Designing a nanobody against a Clostridioides difficile tetratricopeptide repeat protein

The target was a tetratricopeptide repeat protein from Clostridioides difficile, or possibly one domain of it: MEIDDKNPLAYYTQSYIYIELQRYDEALKSIDKYLEYLDKNNEAYKIDASDAYNLRGVIFMSKSEFNKARESYNKALELNPDNEYAKTNLNDIKGL

The starting nanobody, numbered sequentially like the target, was: QVQLVESGGGLVQPGGSLRLSCAASGFTFSRALMGWYRQAPGKQRELVARFFSSGVTGYADSVKGRFTISGDNAKNTVYLQMNSLKPEDTAVYYCNALVLTPGGRTFSDDYWGQGTQVTVSS

Co-folded model of the target and the binder:
């Protein structure tokens, strides 16, 4: 798949598609590309990066890599404490 | 009102081709992850292909190389070109849209068409 490097939403979308296809290693590469291309000076950075770390946590959860999933969800909440998906996901893996 | 209207299903012999269309309205097409699912009798609904307006696509392994998803952003329409059809491709095919939340990066609004029957029979 070819993606325009100047449009990071395409990498997020690609990661989501790979998750739906259960191609978790490819999903992880795509979401890490998204994070790489986010502009840290953008006002939306914290929200966008938080959503990406939440999706990264979902990928690790799907791979049963629970410590890495928790780390990713915690990073999502560090960036945006109001990320309800990350809160729910972190709670759901309690005791795993 | 969100609408997804599928067309192009039908009966075809093995090795044949069909082209499905899904005309979309009621949401911003450029914020939607469009796609096709299929459900054969007695089976779970499965993802076939995905399309995003930037040109990003994805395919299930079972259809890769035989099916091509494409979009016409000006017409808010996605197409599924199905070549080299097999009896195993027999199913109801559903158009699906996952729409980004306003101002967010989460696909949370999930819309489905009514489905179109594809039957591949000798």
């Amino acid at each position: 798949m070819e993606i325009d490097d100047k449009n990071p939403l395409a990498y997020y979308t690609q990661s989501y598609i790979y998750i739906e296809l259960q191609r978790y290693d490819e999903a992880l590469k795509s979401i890490d590309k998204y994070l790489e291309y986010l502009d840290k000076n953008n006002e939306a950075y914290k929200i966008d990066a938080s959503d990406a770390y939440n999706l990264r946590g979902v990928i690790f959860m799907s791979k049963s890599e629970f410590n890495k999933a928790r780390e990713s969800y915690n990073k999502a909440l560090e960036l945006n404490p109001d990320n309800e998906y990350a809160k729910t996901n972190l709670n759901d893996i309690k005791g795993l | 009102q969100v609408q997804l209207v599928e067309s192009g299903g039908g009966l075809v012999q093995p090795g044949g081709s069909l082209r499905l269309s899904c005309a979309a309205s009621g949401f911003t097409f450029s914020r939607a992850l469009m796609g096709w699912y299929r459900q054969a009798p007695g089976k779970q609904r499965e993802l076939v292909a995905r399309f995003f307006s930037s040109g990003v696509t994805g395919y299930a392994d079972s259809v890769k190389g035989r099916f091509t998803i494409s979009g016409d952003n000006a017409k808010n329409t996605v197409y599924l070109q199905m070549n080299s059809l097999k009896p195993e491709d027999t199913a109801v095919y559903y158009c699906n849209a996952l729409v980004l939340t306003p101002g967010g990066r989460t696909f949370s609004d999930d819309y489905w068409g009514q489905g179109t029957q594809v039957t591949v029979s000798s």

All structures were computer models, and every binding outcome was predicted from them rather than measured.

Round 1 made the mutation F107I in CDR3, and the model judged the nanobody less likely to bind. Phe107 had rested against the target's Tyr12, Thr13 and Tyr16, whereas isoleucine reached only Tyr16, and the binder's Leu98 lost its own contact with that tyrosine. The broad ring probably covered this stretch of helix better. The starting design remained the current lead.

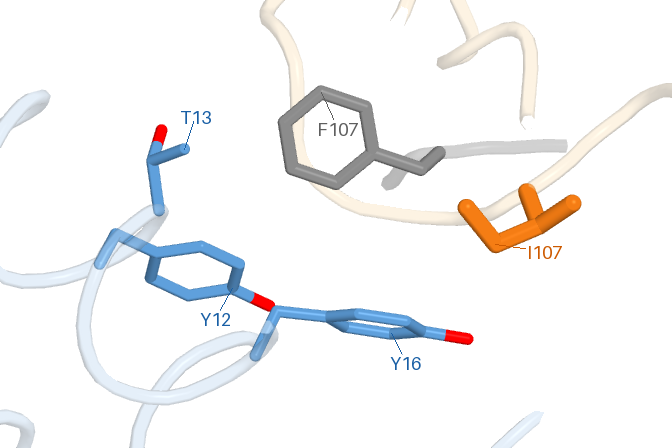
F107I is shown with the old side chain in gray, the new one in orange, and target residues Tyr12, Thr13 and Tyr16 in blue. Only one of the repeated predictions is pictured each time, with dashes for its possible hydrogen bonds; the text goes by what most predictions agree on, which may be fewer bonds.

In round 2, G58N in CDR2 made binding far less likely by the model. Gly58 had only grazed the target's Met1, Ile17 and Leu21, and the variant could not be placed reliably on the target. Glycine may have permitted a close approach that left no room for a side chain.

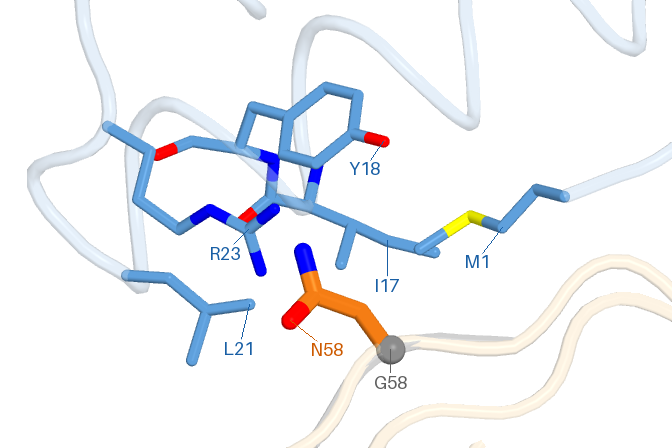
The G58N variant is laid onto the earlier pose, beside target Met1, Ile17, Tyr18, Leu21 and Arg23.

Round 3 introduced T106V in CDR3, which the model rated more likely to bind. Both residues lay against the target's Tyr85. Valine has nearly the shape of threonine, with a methyl in place of the hydroxyl, so it plausibly offered the ring a better nonpolar partner. This variant became the current lead.

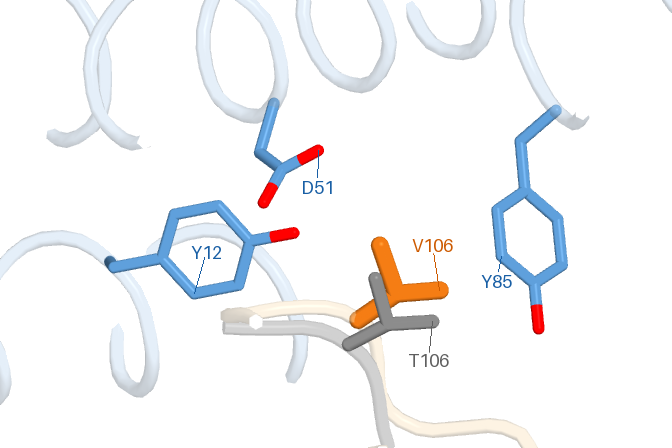
T106V is shown with target Tyr12, Asp51 and Tyr85.

With S54P in CDR2, round 4 raised the modeled likelihood of binding. Ser54 had brushed the target's Ala10, and proline made no consistent contact. Nearby, however, the binder's Val56 gained contact with target Thr13, and the backbone of binder Thr57 formed a hydrogen bond to target Gln14. Proline restricts the backbone and may have held the loop in a useful shape. S54P joined T106V in the current lead.

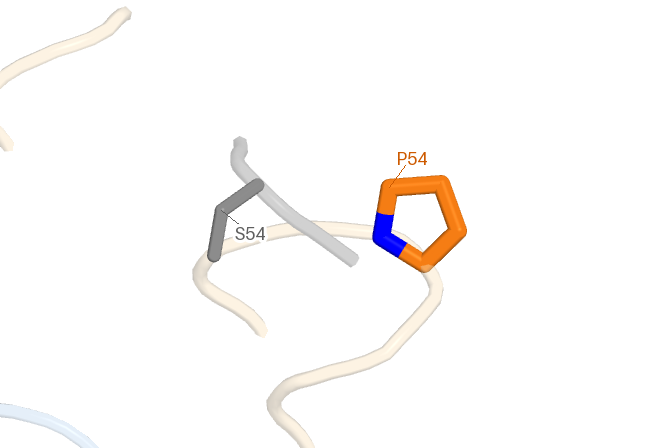
S54P is shown with the old binder laid onto the new pose.

Round 5 combined G104A/F107K in CDR3, and the model found the pair far less likely to bind. Position 104 touched the target only lightly before and after, while Lys107 gave up phenylalanine's packing against target Thr13 and Tyr16. The binder shifted: its Arg105 left target Tyr12 and met Tyr85, and its Thr57 lost the bond to target Gln14. A charged side chain may have suited this patch poorly, but the two mutations were not separated.

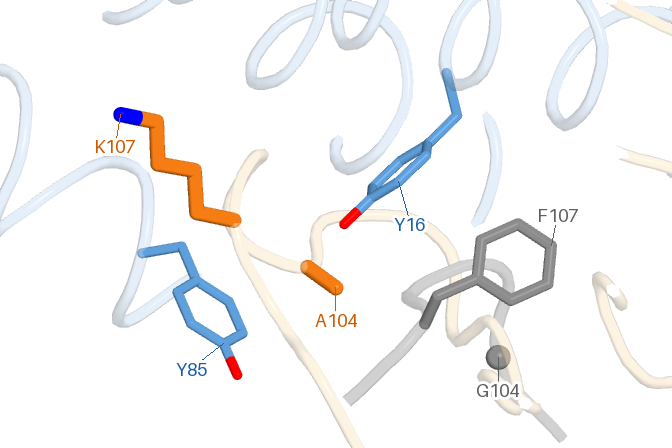
G104A/F107K is shown near target Tyr16 and Tyr85, with the old binder laid onto the new pose.

L100T, tried in CDR3 in round 6, left the modeled likelihood of binding about the same. Threonine lost leucine's contact with target Leu9, and binder Arg105 lost its backbone hydrogen bond to target Tyr12, while binder Leu33 gained contact with target Thr13. The losses were apparently minor or offset. The current lead kept Leu100.

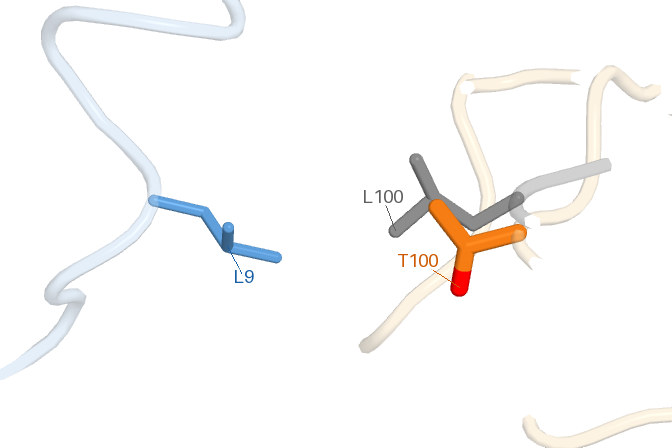
L100T is shown beside target Leu9.

Round 7 tested F52S in CDR2, and binding became far less likely in the model. Phe52 had covered the target's Leu9 and Thr13, but serine scarcely reached Thr13. The binder also lost the Thr57 bond to target Gln14 and the Phe107 contact with Thr13. Removing the ring probably cost both hydrophobic surface and support for its neighbors.

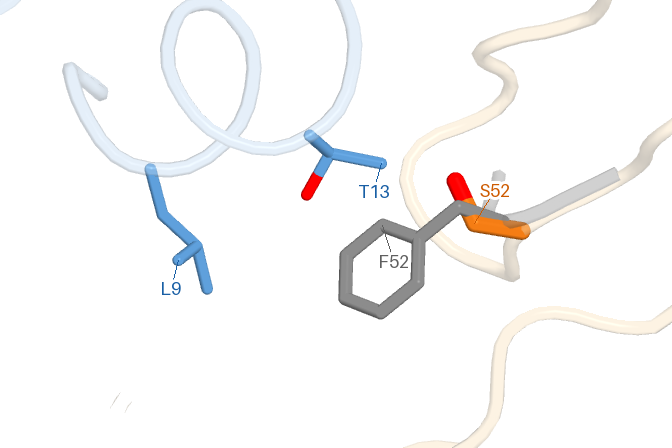
F52S is shown with target Leu9 and Thr13.

In round 8, the CDR2 mutation T57A gave a design that was less likely to bind, by the model. The backbone hydrogen bond to target Gln14 disappeared, leaving a glancing contact with target Met1, and binder Val56 drew away from target Thr13. Alanine has the same backbone groups, so the branched threonine side chain may have helped indirectly by positioning them.

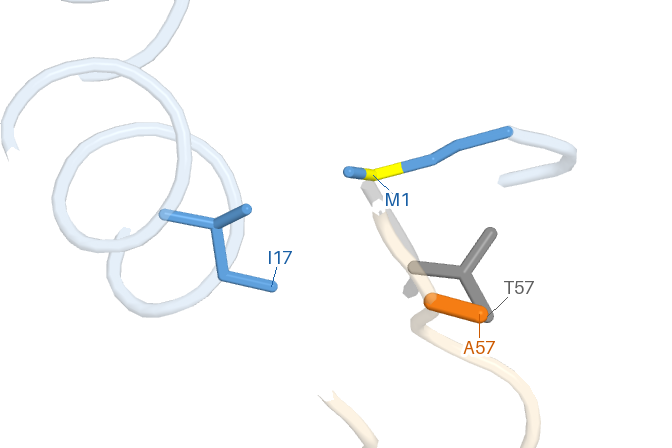
T57A is shown near target Met1 and Ile17.

Round 9 made F52Q, which the model considered less likely to bind. Glutamine stayed against target Thr13 and hydrogen-bonded to it, but did not reach Leu9. The binder's Val56 and Thr57 lost their hold on target Gln14, as did its Phe107 on Thr13. A new polar bond apparently could not repay the loss of the ring's packing.

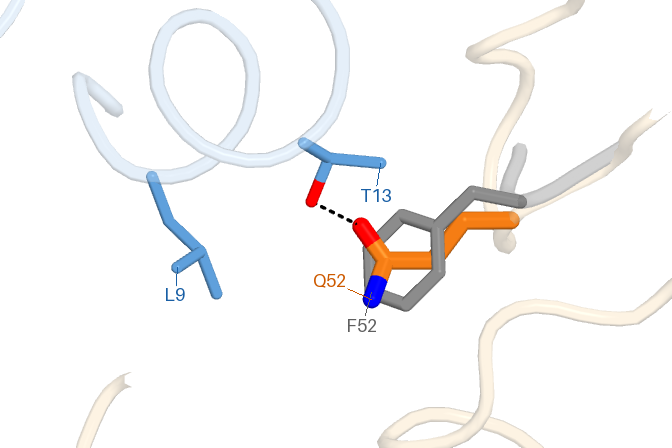
F52Q is shown beside target Leu9 and Thr13.

V56S in CDR2 followed in round 10 and lowered the modeled likelihood of binding. Valine had nestled among the target's Ala10, Thr13 and Gln14. Serine hydrogen-bonded to each but kept close packing only with Ala10. A hydroxyl must shed water to enter an interface, so these bonds may have been worth less than valine's nonpolar fit.

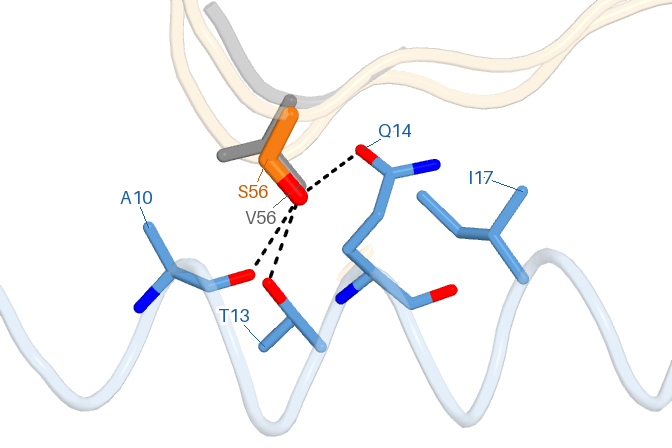
V56S is shown among target Ala10, Thr13, Gln14 and Ile17.

Round 11 brought L33N into CDR1, leaving the nanobody far less likely to bind according to the model. Leucine had lain against target Tyr16 and Ile17, whereas asparagine met Thr13. Elsewhere the binder lost contacts with target Tyr12 and Gln14 and gained others, including a salt bridge from its Arg105 to target Asp51. The two side chains are similar in size, which suggested that hydrophobic character mattered here.

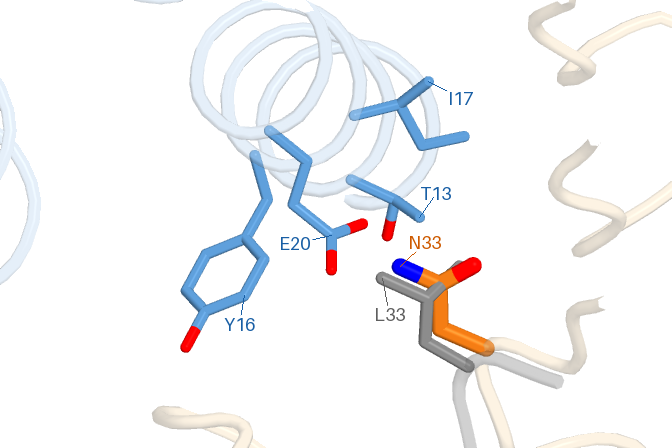
L33N is shown with target Thr13, Tyr16, Ile17 and Glu20.

For F52H, in round 12, the model indicated that binding was far less likely. Histidine kept the contact with target Thr13 but lost Leu9, and a hydrogen bond gained between binder Tyr37 and target Glu20 did not compensate. Serine, glutamine and histidine had all failed to engage Leu9, implying that position 52 needed a large nonpolar surface, which a smaller, polar ring could not supply.

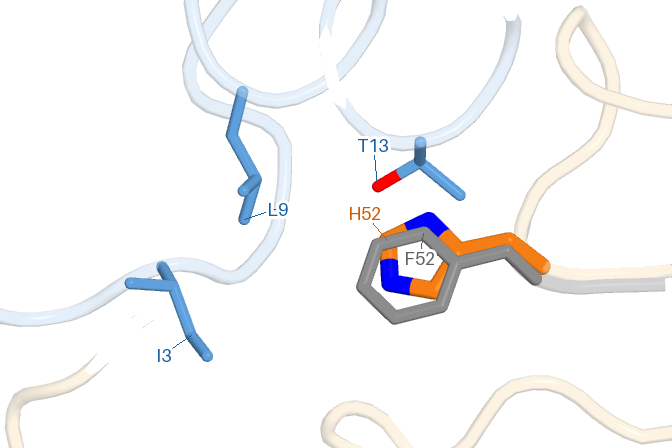
F52H is shown next to target Leu9 and Thr13.

Round 13 tried G55A in CDR2, which was about as likely to bind as the current lead, by the model. Glycine had skimmed target Met1 and Gln14, and alanine skimmed only Met1. This peripheral site seemed to tolerate a methyl group without benefiting, and the mutation was not kept.

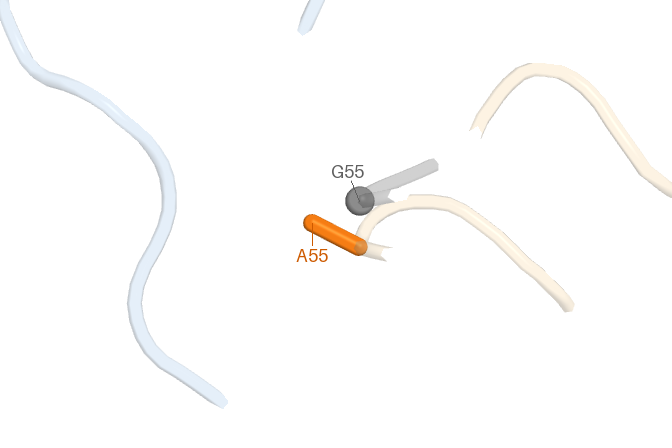
G55A is shown with no target residue close enough to draw.

Round 14 paired mutations in CDR2 and CDR3, G58I/S108A, and the modeled likelihood of binding fell sharply. Gly58 had made faint contact with target Ile17 and Leu21, and Ser108 with target Tyr85. The variant had no dependable modeled position. Its resemblance to G58N pointed to crowding at position 58, although a contribution from S108A could not be excluded.

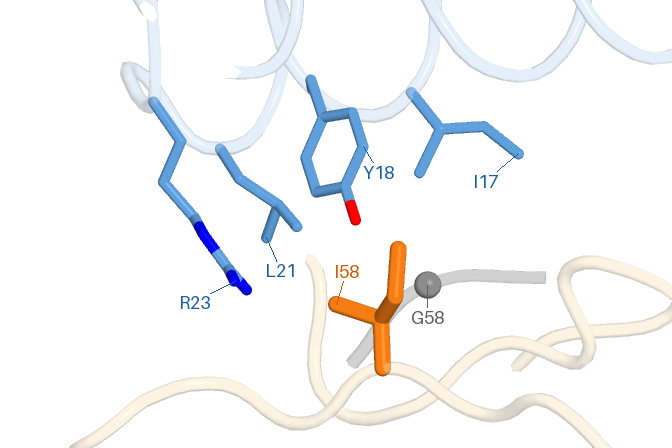
G58I is shown with target Ile17, Tyr18, Leu21 and Arg23.

In round 15, V56S/R105Y was less likely to bind in the model. Ser56 again traded packing for hydrogen bonds. In CDR3, Tyr105 preserved arginine's contacts with target Leu9 and Tyr12, but replaced the hydrogen bond to target Tyr34 and the salt bridge to target Asp48 with simple packing. V56S alone had already been unfavorable, so the result showed only that tyrosine did not rescue it.

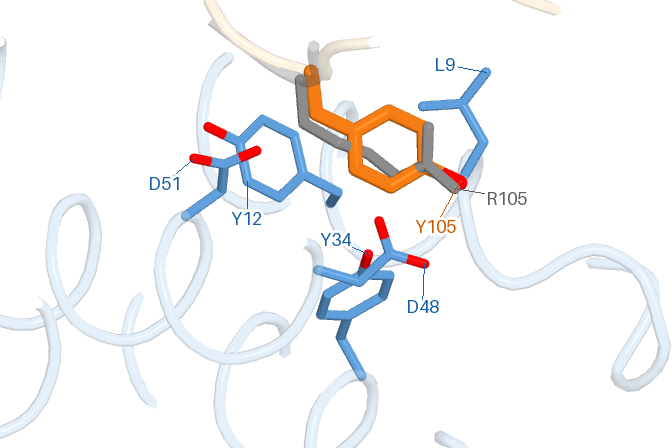
R105Y is shown among target Leu9, Tyr12, Tyr34, Asp48 and Asp51.

L33Y, the mutation of round 16, made the design far less likely to bind, by the model. Leucine had fitted against target Tyr16 and Ile17, but with tyrosine no trustworthy arrangement of the complex emerged. Taken with L33N, this suggested a site that accepted neither a polar amide nor a bulky phenol.

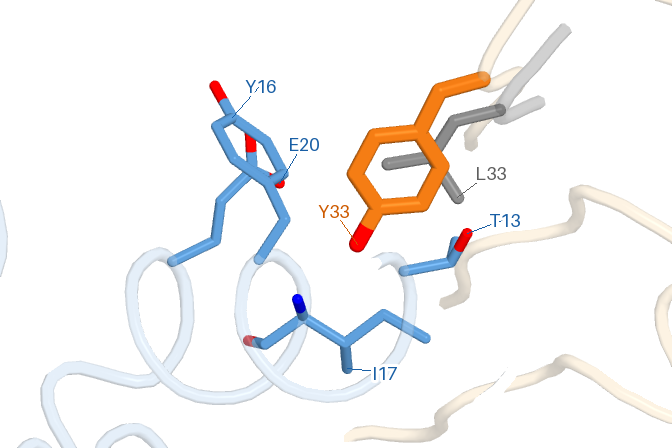
L33Y is shown beside target Thr13, Tyr16, Ile17 and Glu20.

Round 17 tested P54E, and the model found binding about equally likely. Neither residue made lasting contact with the target. Because flexible glutamate served about as well as proline, rigidity alone was an unlikely explanation for round 4, and the contacts did not reveal why serine had done less well. Pro54 stayed.

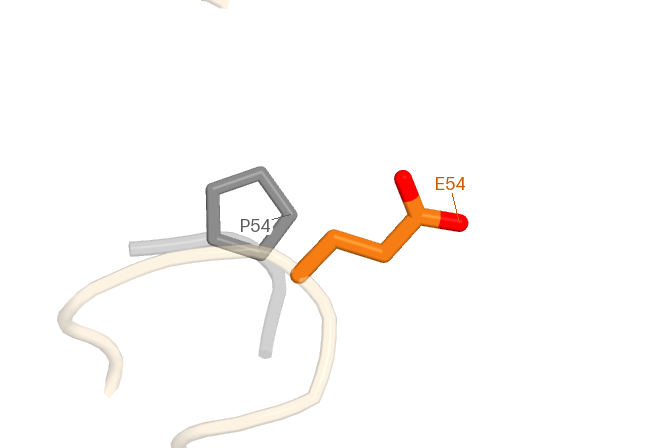
P54E is shown with no target residue within drawing distance.

Round 18 combined G55D/F107I, and the result was more likely to bind, by the model. Asp55 only brushed target Ile3, and Ile107 lost phenylalanine's contacts with target Thr13 and Tyr16. The gains lay elsewhere: binder Tyr37 hydrogen-bonded to target Glu20, the backbone of binder Gly103 bonded to target Tyr34, and binder Arg105 formed a salt bridge with target Asp51. In exchange, Arg105 released target Tyr12 and binder Thr57 released target Gln14. F107I alone had hurt the starting design and G55D was never tried alone, so the benefit could be assigned only to the pair, perhaps acting through rearranged loops. Both entered the current lead.

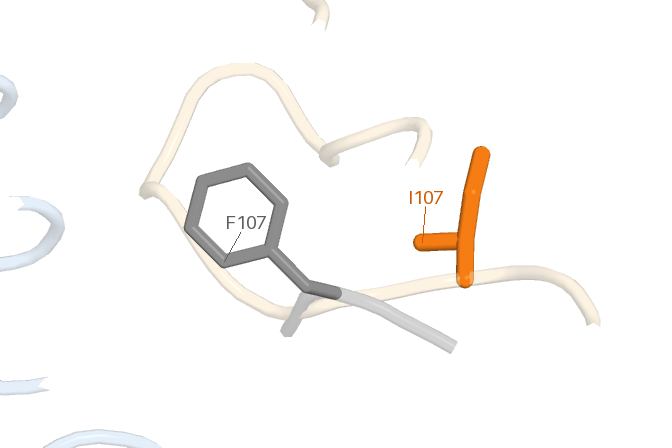
F107I is shown with the old binder laid onto the new pose.

In round 19, G104V in CDR3 left binding far less likely in the model. Glycine had lightly touched target Leu9 and Tyr12, while valine just reached Asp51. The binder's Leu33 and Leu100 gained packing, but its Gly103 lost the bond to target Tyr34 and its Arg105 lost the bridge to Asp51. Glycine probably allowed a loop conformation that branched valine could not adopt, and it was retained.

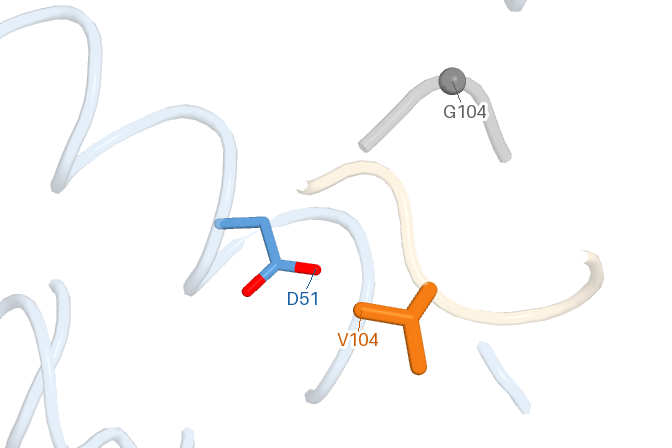
G104V is shown near target Asp51, with the old binder laid onto the new pose.

The best design was the lead from round 18, carrying S54P/G55D/T106V/F107I. By the model, it was far more likely to bind than the starting nanobody, and its interface was predicted with confidence.

Its sequence was: QVQLVESGGGLVQPGGSLRLSCAASGFTFSRALMGWYRQAPGKQRELVARFFSPDVTGYADSVKGRFTISGDNAKNTVYLQMNSLKPEDTAVYYCNALVLTPGGRVISDDYWGQGTQVTVSS

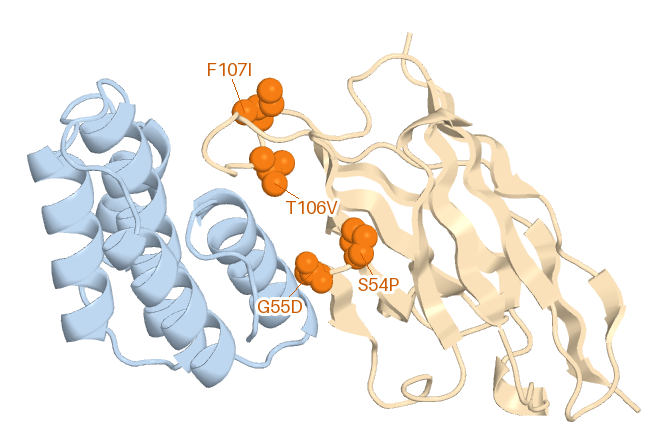
The whole final complex is shown with the target in pale blue, the binder in pale orange, and side chains that differ from the start as orange spheres.

Overall, the predictions favored well-fitted nonpolar side chains along the target helix running from Leu9 to Leu21. The binder was best served by a medium-sized aliphatic residue, Leu33, against target Tyr16 and Ile17, a large nonpolar ring, Phe52, against target Leu9 and Thr13, and a compact Val56 among target Ile3, Ala10, Thr13 and Gln14. Its Leu98 and Val106 also covered Tyr16 in the final complex. The binder's Tyr37, Leu47 and Arg50 met target Glu20 with a hydrogen bond, packing and a salt bridge, respectively, although these positions were never varied.

The predictions also favored glycine at binder positions 58 and 104, threonine over alanine at 57, and a CDR3 arranged so that the Gly103 backbone reached target Tyr34 and the positive Arg105 reached a target aspartate. Binder positions 54, 55 and 100 tolerated some change, while the best residue at 107 appeared to depend on the surrounding mutations. The changes to avoid were adding side chains at glycines 58 and 104, putting a bulky ring at 33, and replacing the nonpolar residues at 33, 52 or 56 with polar ones, even when the replacements made new hydrogen bonds.